The target is chorismate mutase from Gammaproteobacteria.

Target sequence: MKQESAPTDASVAEQKTDGLSSAEQPSVEWSPAEWQAELLELRKQIDRLDHGLVLMLANRFALTRRVGNIKARVGLQSFDPKREAEKLADIRQLCERHGVNGDLVAEMLAQIMRETVKNHDRIRSGLESGR

Starting binder: SDFDFDKFNFDDDNASDDEIREQFKKQLEFFAKFMKENGLETDNTKELLEEARKAIDGSDAFDFVDAVDELLLFLFFLLFDDNDFNFFSLFASQ

All the structures and binding outcomes here are computed predictions, and none has been measured.

The first variant carries V65I and F76V, both in binder helix 3, and is a poorer predicted binder than the start. Originally, V65 rests against the target's R60 and T64, and F76 against its V105 and M108. The variant cannot be placed reliably on the target, so there are no new contacts to explain the loss. The start remains the incumbent, meaning the best design so far.

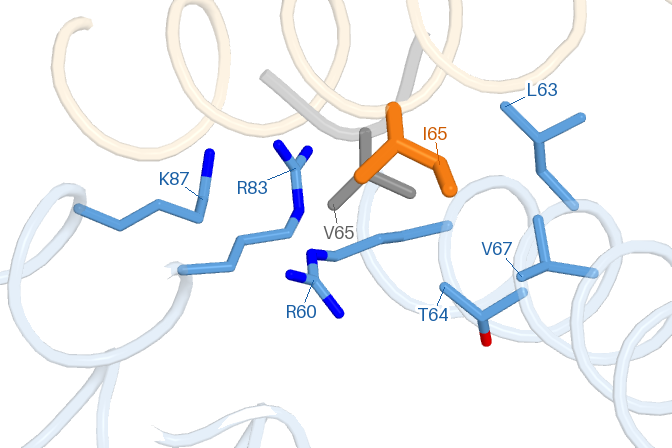
V65I near target R60, L63 and T64, with the old side chain gray, the new one orange and target residues blue. Dashes in these pictures mark polar contacts in a single prediction; a bond that most other predictions lack is treated as absent in the text.

Combining F5Y, I20F, L72Y and F76L gives a poorer predicted binder. All four original side chains meet hydrophobic target residues: F5 lies on L55, I20 on L63, L72 on M56 and L57, and F76 on V105 and M108. Changing their size or polarity may spoil that fit, but no trustworthy pose emerges to show how.

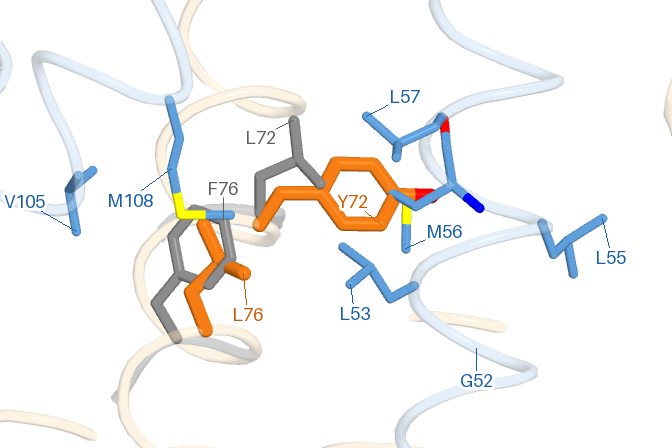
L72Y and F76L laid onto the earlier design's pose, near target M56, L57, V105 and M108.

With D69E and E70K in helix 3, the design is a poorer predicted binder. In the incumbent, D69 forms salt bridges to the target's R60 and K87, while E70 just grazes its L94. Glutamate keeps the charge at 69 but reaches farther, which could misalign those bridges. That is only an inference, since the variant's placement is uncertain.

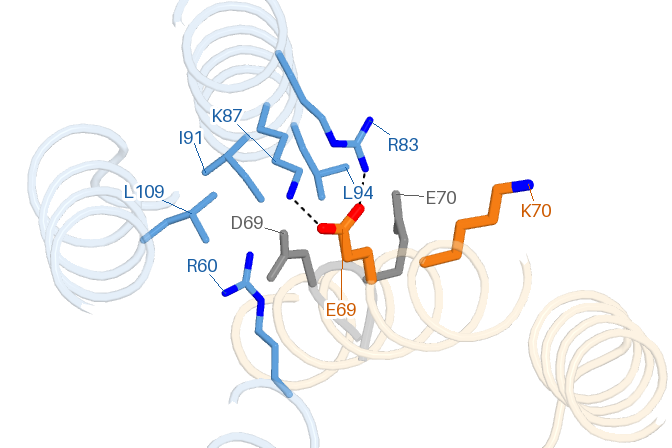
D69E and E70K with target R60, K87, L94 and L109.

The variant with D12F, L73V, F77Y and S89K is a better predicted binder. In the binder's N-terminal loop, D12 only brushes target R66, whereas F12 lies across N59, A62 and L63 and makes a backbone hydrogen bond to R66. A ring plausibly suits this largely nonpolar patch better than a carboxylate. In helix 3, V73 keeps target L94 and C95, trading V100 and V105 for I91. Binder Y77 retains target V100, and position 89 has no lasting contact either way. Binder D13 also gains a salt bridge to target R65. No mutation is isolated, and all four enter the new incumbent.

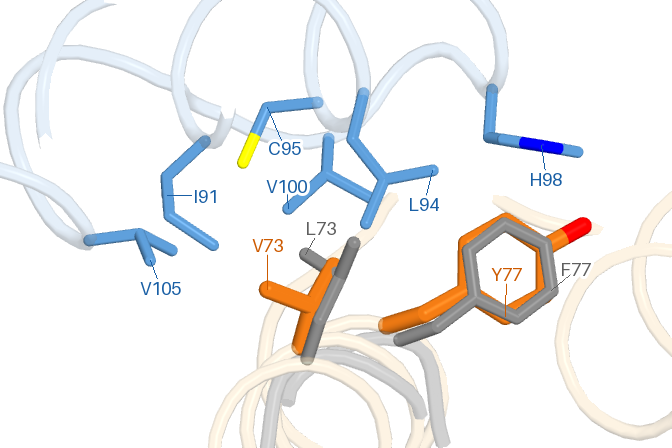
L73V and F77Y among target I91, L94, C95 and V100.

Next come F76V and Q94N, which make a poorer predicted binder. The smaller V76 still meets the target's V105 and M108 but exchanges L53 for V100. At the binder's C-terminus, N94 loses a faint contact with target E38. The binder's F3 and F8 also slip off target R48 and L55, respectively, so the cause is hard to localize.

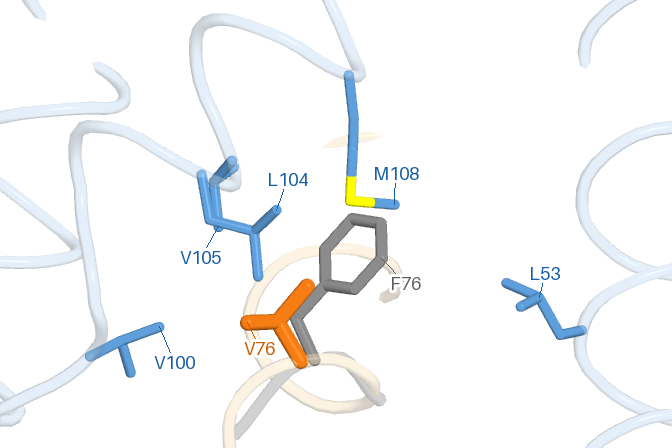
F76V with target L53, V100, V105 and M108.

F24L, D66E, L72A and Y77F together yield a poorer predicted binder. Binder F24, in helix 1, covers target L63, and L72 covers target M56 and L57, but their smaller replacements only skim the surface. E66 keeps the salt bridge to target K87 and drops the one to R83, while F77 stays on target V100. Lost packing and weaker charge pairing are both plausible costs.

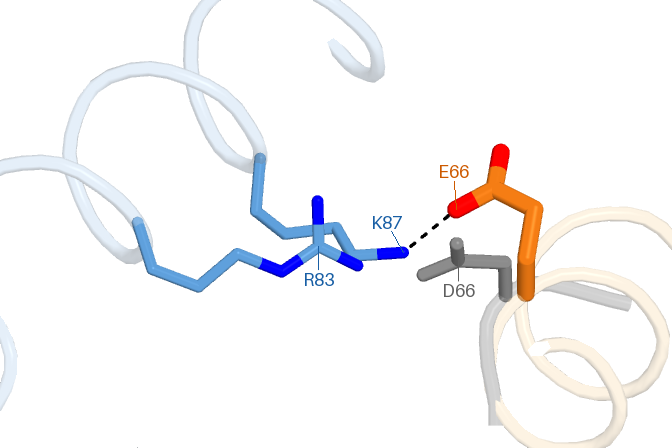
D66E beside target R83 and K87.

A15L in the loop and I20L in helix 1 produce a poorer predicted binder. L15 preserves the backbone hydrogen bond to target R66, and L20 sits more fully on the target's A62, L63 and R66 than isoleucine does. However, the binder shifts, and its F12 and F24 both lose target L63. The local gain may come at the expense of those aromatic contacts.

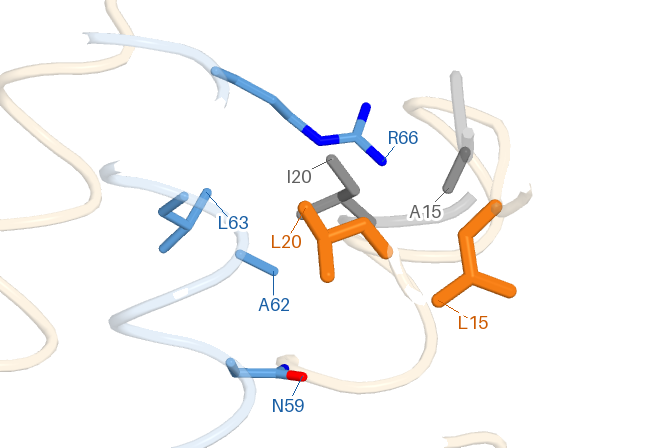
I20L and A15L near target A62, L63 and R66, with the old binder laid onto the new pose.

The F5S and F87Y variant is about level with the incumbent in predicted binding and is not kept. Loop residue F5 spans the target's R48, H51, G52 and L55, a patch serine hardly reaches. In helix 4, Y87 gives up a marginal contact with target L42. Binder F3 picks up target H51, which may compensate for the missing ring.

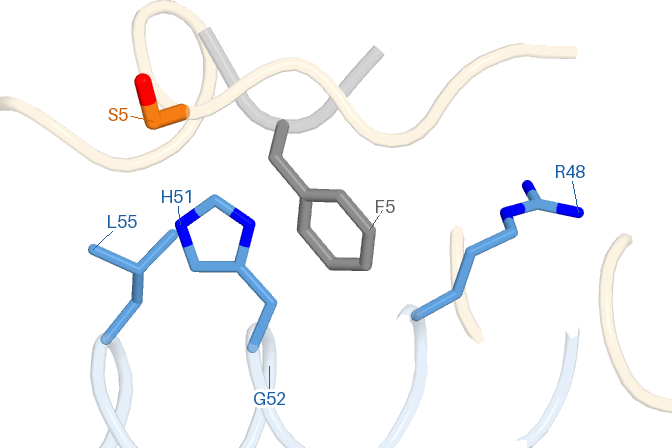
F5S facing target R48, H51, G52 and L55.

Introducing F3L and L75D leaves a poorer predicted binder. Loop position 3 holds on to target R48. In helix 3, L75 nestles against the target's L53 and M56, while D75 contacts L49 and M56 and hydrogen bonds to the L53 backbone. That bond probably does not repay the cost of stripping water from a charge in such greasy surroundings.

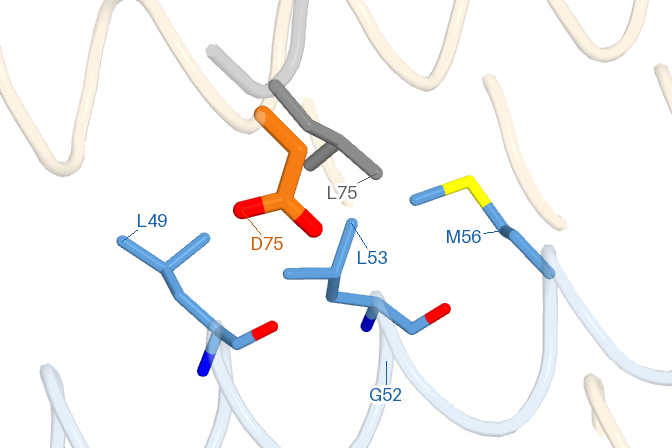
L75D among target L49, L53 and M56.

Pairing A61L with F76V, both in helix 3, gives a better predicted binder. Where A61 scarcely reaches the target's R66 and V67, leucine settles against both. V76 keeps target V105 and M108 but loses L53, and binder V73 gains target V100. Because F76V loses on this same background alongside Q94N, the added reach of L61 is the likelier source of the gain, though it is never tested alone. Both mutations are carried forward.

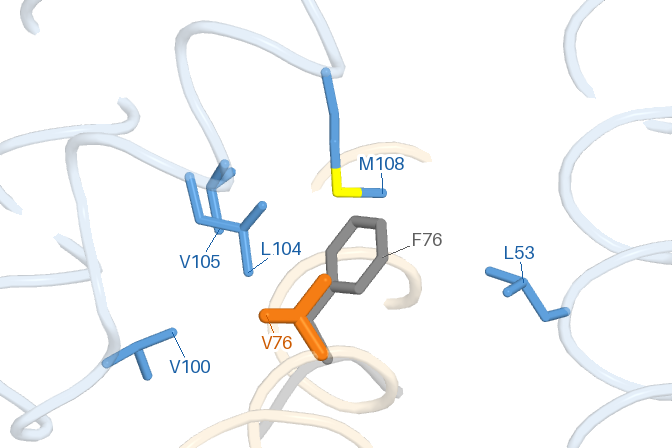
F76V near target L53, V100, L104, V105 and M108.

V65I and V68T in helix 3 leave predicted binding essentially unchanged, so the incumbent stays. I65 meets the same target residues as valine, namely R60, L63 and T64, and T68 remains on the target's M56 and R60. Both replacements are beta-branched like valine, which may explain the tolerance.

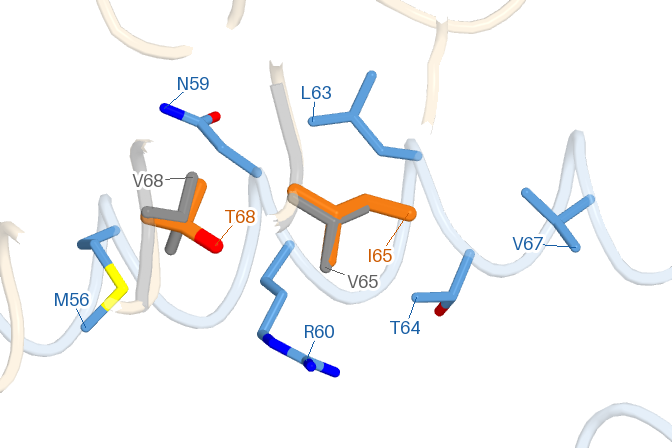
V65I and V68T with target M56, R60, L63 and T64.

The variant carrying Y77D and D81W is a far poorer predicted binder. D77 still contacts target V100, but offers that nonpolar side chain a charge in place of a ring, a likely penalty. In the following loop, D81 grazes target G99 and tryptophan finds no stable partner. Binder N44 also loses its hydrogen bonds to target H98.

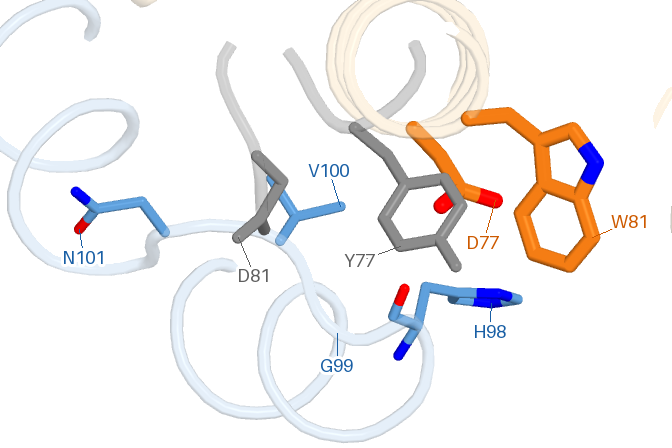
Y77D and D81W by target H98, G99 and V100.

F12N, F62E, V65I and D81N make a much poorer predicted binder. N12 retains only target A62, losing N59, L63 and the backbone bond to R66. In helix 3, F62E swaps packing against target V67 for a salt bridge to R83, and I65 loses target R60. Position 81 stays at the fringe of target G99. Since V65I is tolerated alongside V68T, removal of the two rings is the more probable cause.

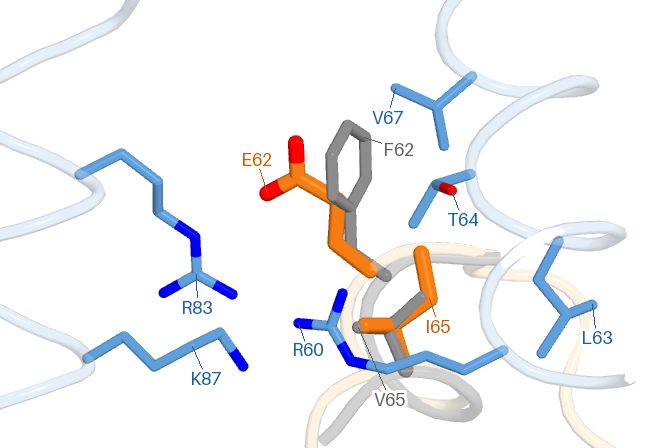
V65I and F62E with target R60, T64, V67 and R83.

With E70K and N86S, the result is a better predicted binder. Position 70 in helix 3 leans on target L94 as either glutamate or lysine, and position 86 in helix 4 has no persistent contact before or after. The contacts do not explain the gain. Both mutations join the incumbent, and the result suggests that D69E was the trouble in the earlier pairing with E70K, although the background differs.

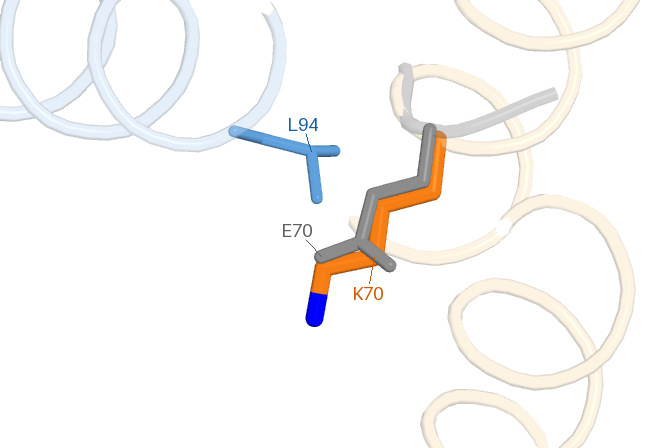
E70K beside target L94.

The combination of S1D, E51D, L79F and D81N is a far poorer predicted binder. Position 1 remains at the edge of target R48, and in helix 2, D51 trades contact with target L94 for a salt bridge to R97. F79 extends from target L49 onto D50 and L53, and N81 hydrogen bonds to the target's G99 backbone. Losses elsewhere may outweigh these additions: binder F12 leaves target L63, V65 leaves target R60, and N44 loses its bond to the target's H98 backbone.

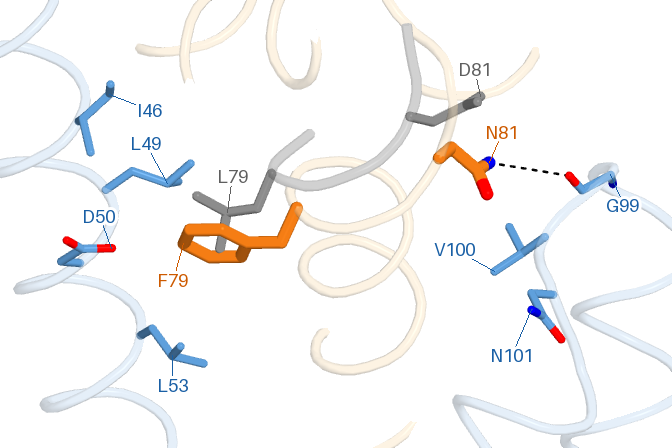
L79F and D81N near target L49, D50, L53 and G99.

F62M, V68L, L72Y and F87A give a much poorer predicted binder. M62 keeps target V67 but not R83, and position 87 is out of steady contact either way. The larger L68 adds target N59, while Y72 adds the target's R60 and I112 and a hydrogen bond to its L57 backbone. Meanwhile, binder F64 and V65 lose target L63 and R60, respectively, suggesting that extra bulk in the middle of helix 3 unseats its neighbours.

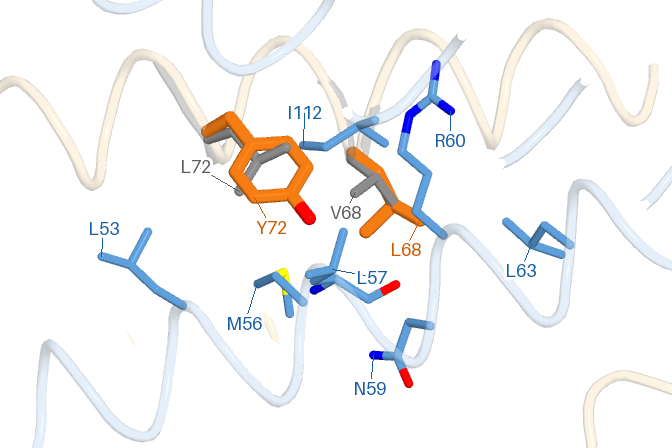
L72Y and V68L among target M56, L57, N59, R60 and I112.

A variant with N14D, Q27T, D69Y and V76I is a far poorer predicted binder. In the incumbent, N14 brushes target R66, Q27 lies on target L55 and M56 and hydrogen bonds to N59, and V76 meets target V100, V105 and M108. Tyrosine cannot reproduce the salt bridges from binder D69 to target R60 and K87, making it a strong suspect, but there is no dependable pose to check.

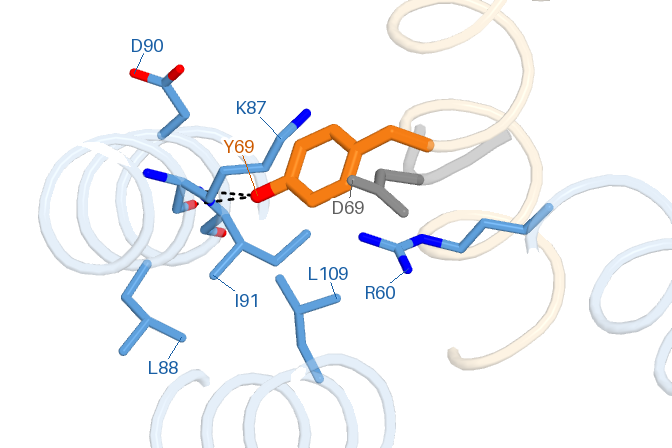
D69Y with target R60, K87, I91 and L109.

D82Y, in the loop after helix 3, and A92L, in helix 4, result in a much poorer predicted binder. Neither position holds a contact with the target before or after, so direct contacts offer no explanation. The effect may be indirect, as binder F5, E51 and V65 lose target G52, L94 and R60, respectively.

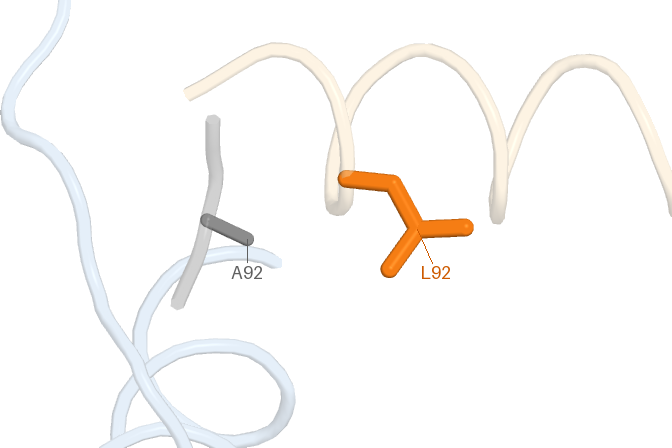
A92L with the old binder laid onto the new pose and no target residue close enough to draw.

The best design overall is the incumbent carrying D12F, A61L, E70K, L73V, F76V, F77Y, N86S and S89K. It is a far better predicted binder than the start, with a confidently modelled interface.

Final binder: SDFDFDKFNFDFDNASDDEIREQFKKQLEFFAKFMKENGLETDNTKELLEEARKAIDGSDLFDFVDAVDKLLVFLVYLLFDDNDFSFFKLFASQ

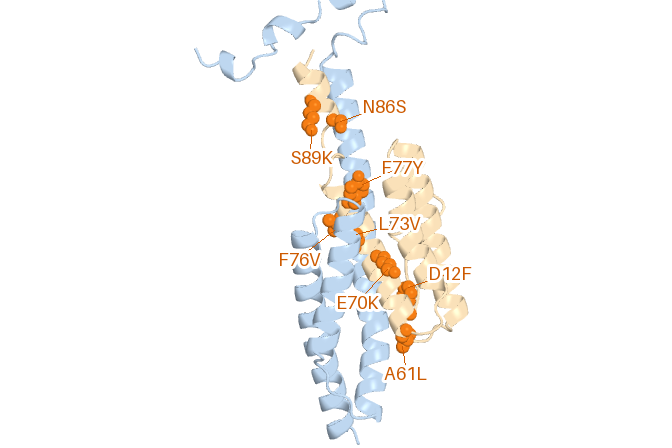
The whole final complex, with the target pale blue, the binder pale orange and side chains that differ from the start as orange spheres.

Against this target, the predictions favor a mostly hydrophobic face on binder helix 3. L61 and F62 cover target V67, while V68, L71, L72 and L75 gather around target M56. Farther along, V73, V76 and Y77 meet the target patch running from I91 to M108. Medium aliphatic side chains suit 61, 72 and 75, valine suffices at 73 and 76, and a ring is favored over an acid at 77. The binder's D66 and D69 supply short acidic side chains for target K87, with D69 also pairing with target R60.

Around this core, the favored designs place an aromatic residue at binder position 12 over target N59, A62 and L63. They also keep polar side chains at Q27 and N44, which hydrogen bond to target N59 and H98.

The predictions disfavor variants that put acids at binder positions 62, 75 or 77, replace D69, or turn L72 into something much smaller or larger. They also disfavor the pair of bulkier, more hydrophobic residues at 82 and 92, away from the interface. Because the mutations come in groups, these preferences are inferences, but variants that add contacts repeatedly lose when the established ones around target R60, L63 and H98 give way.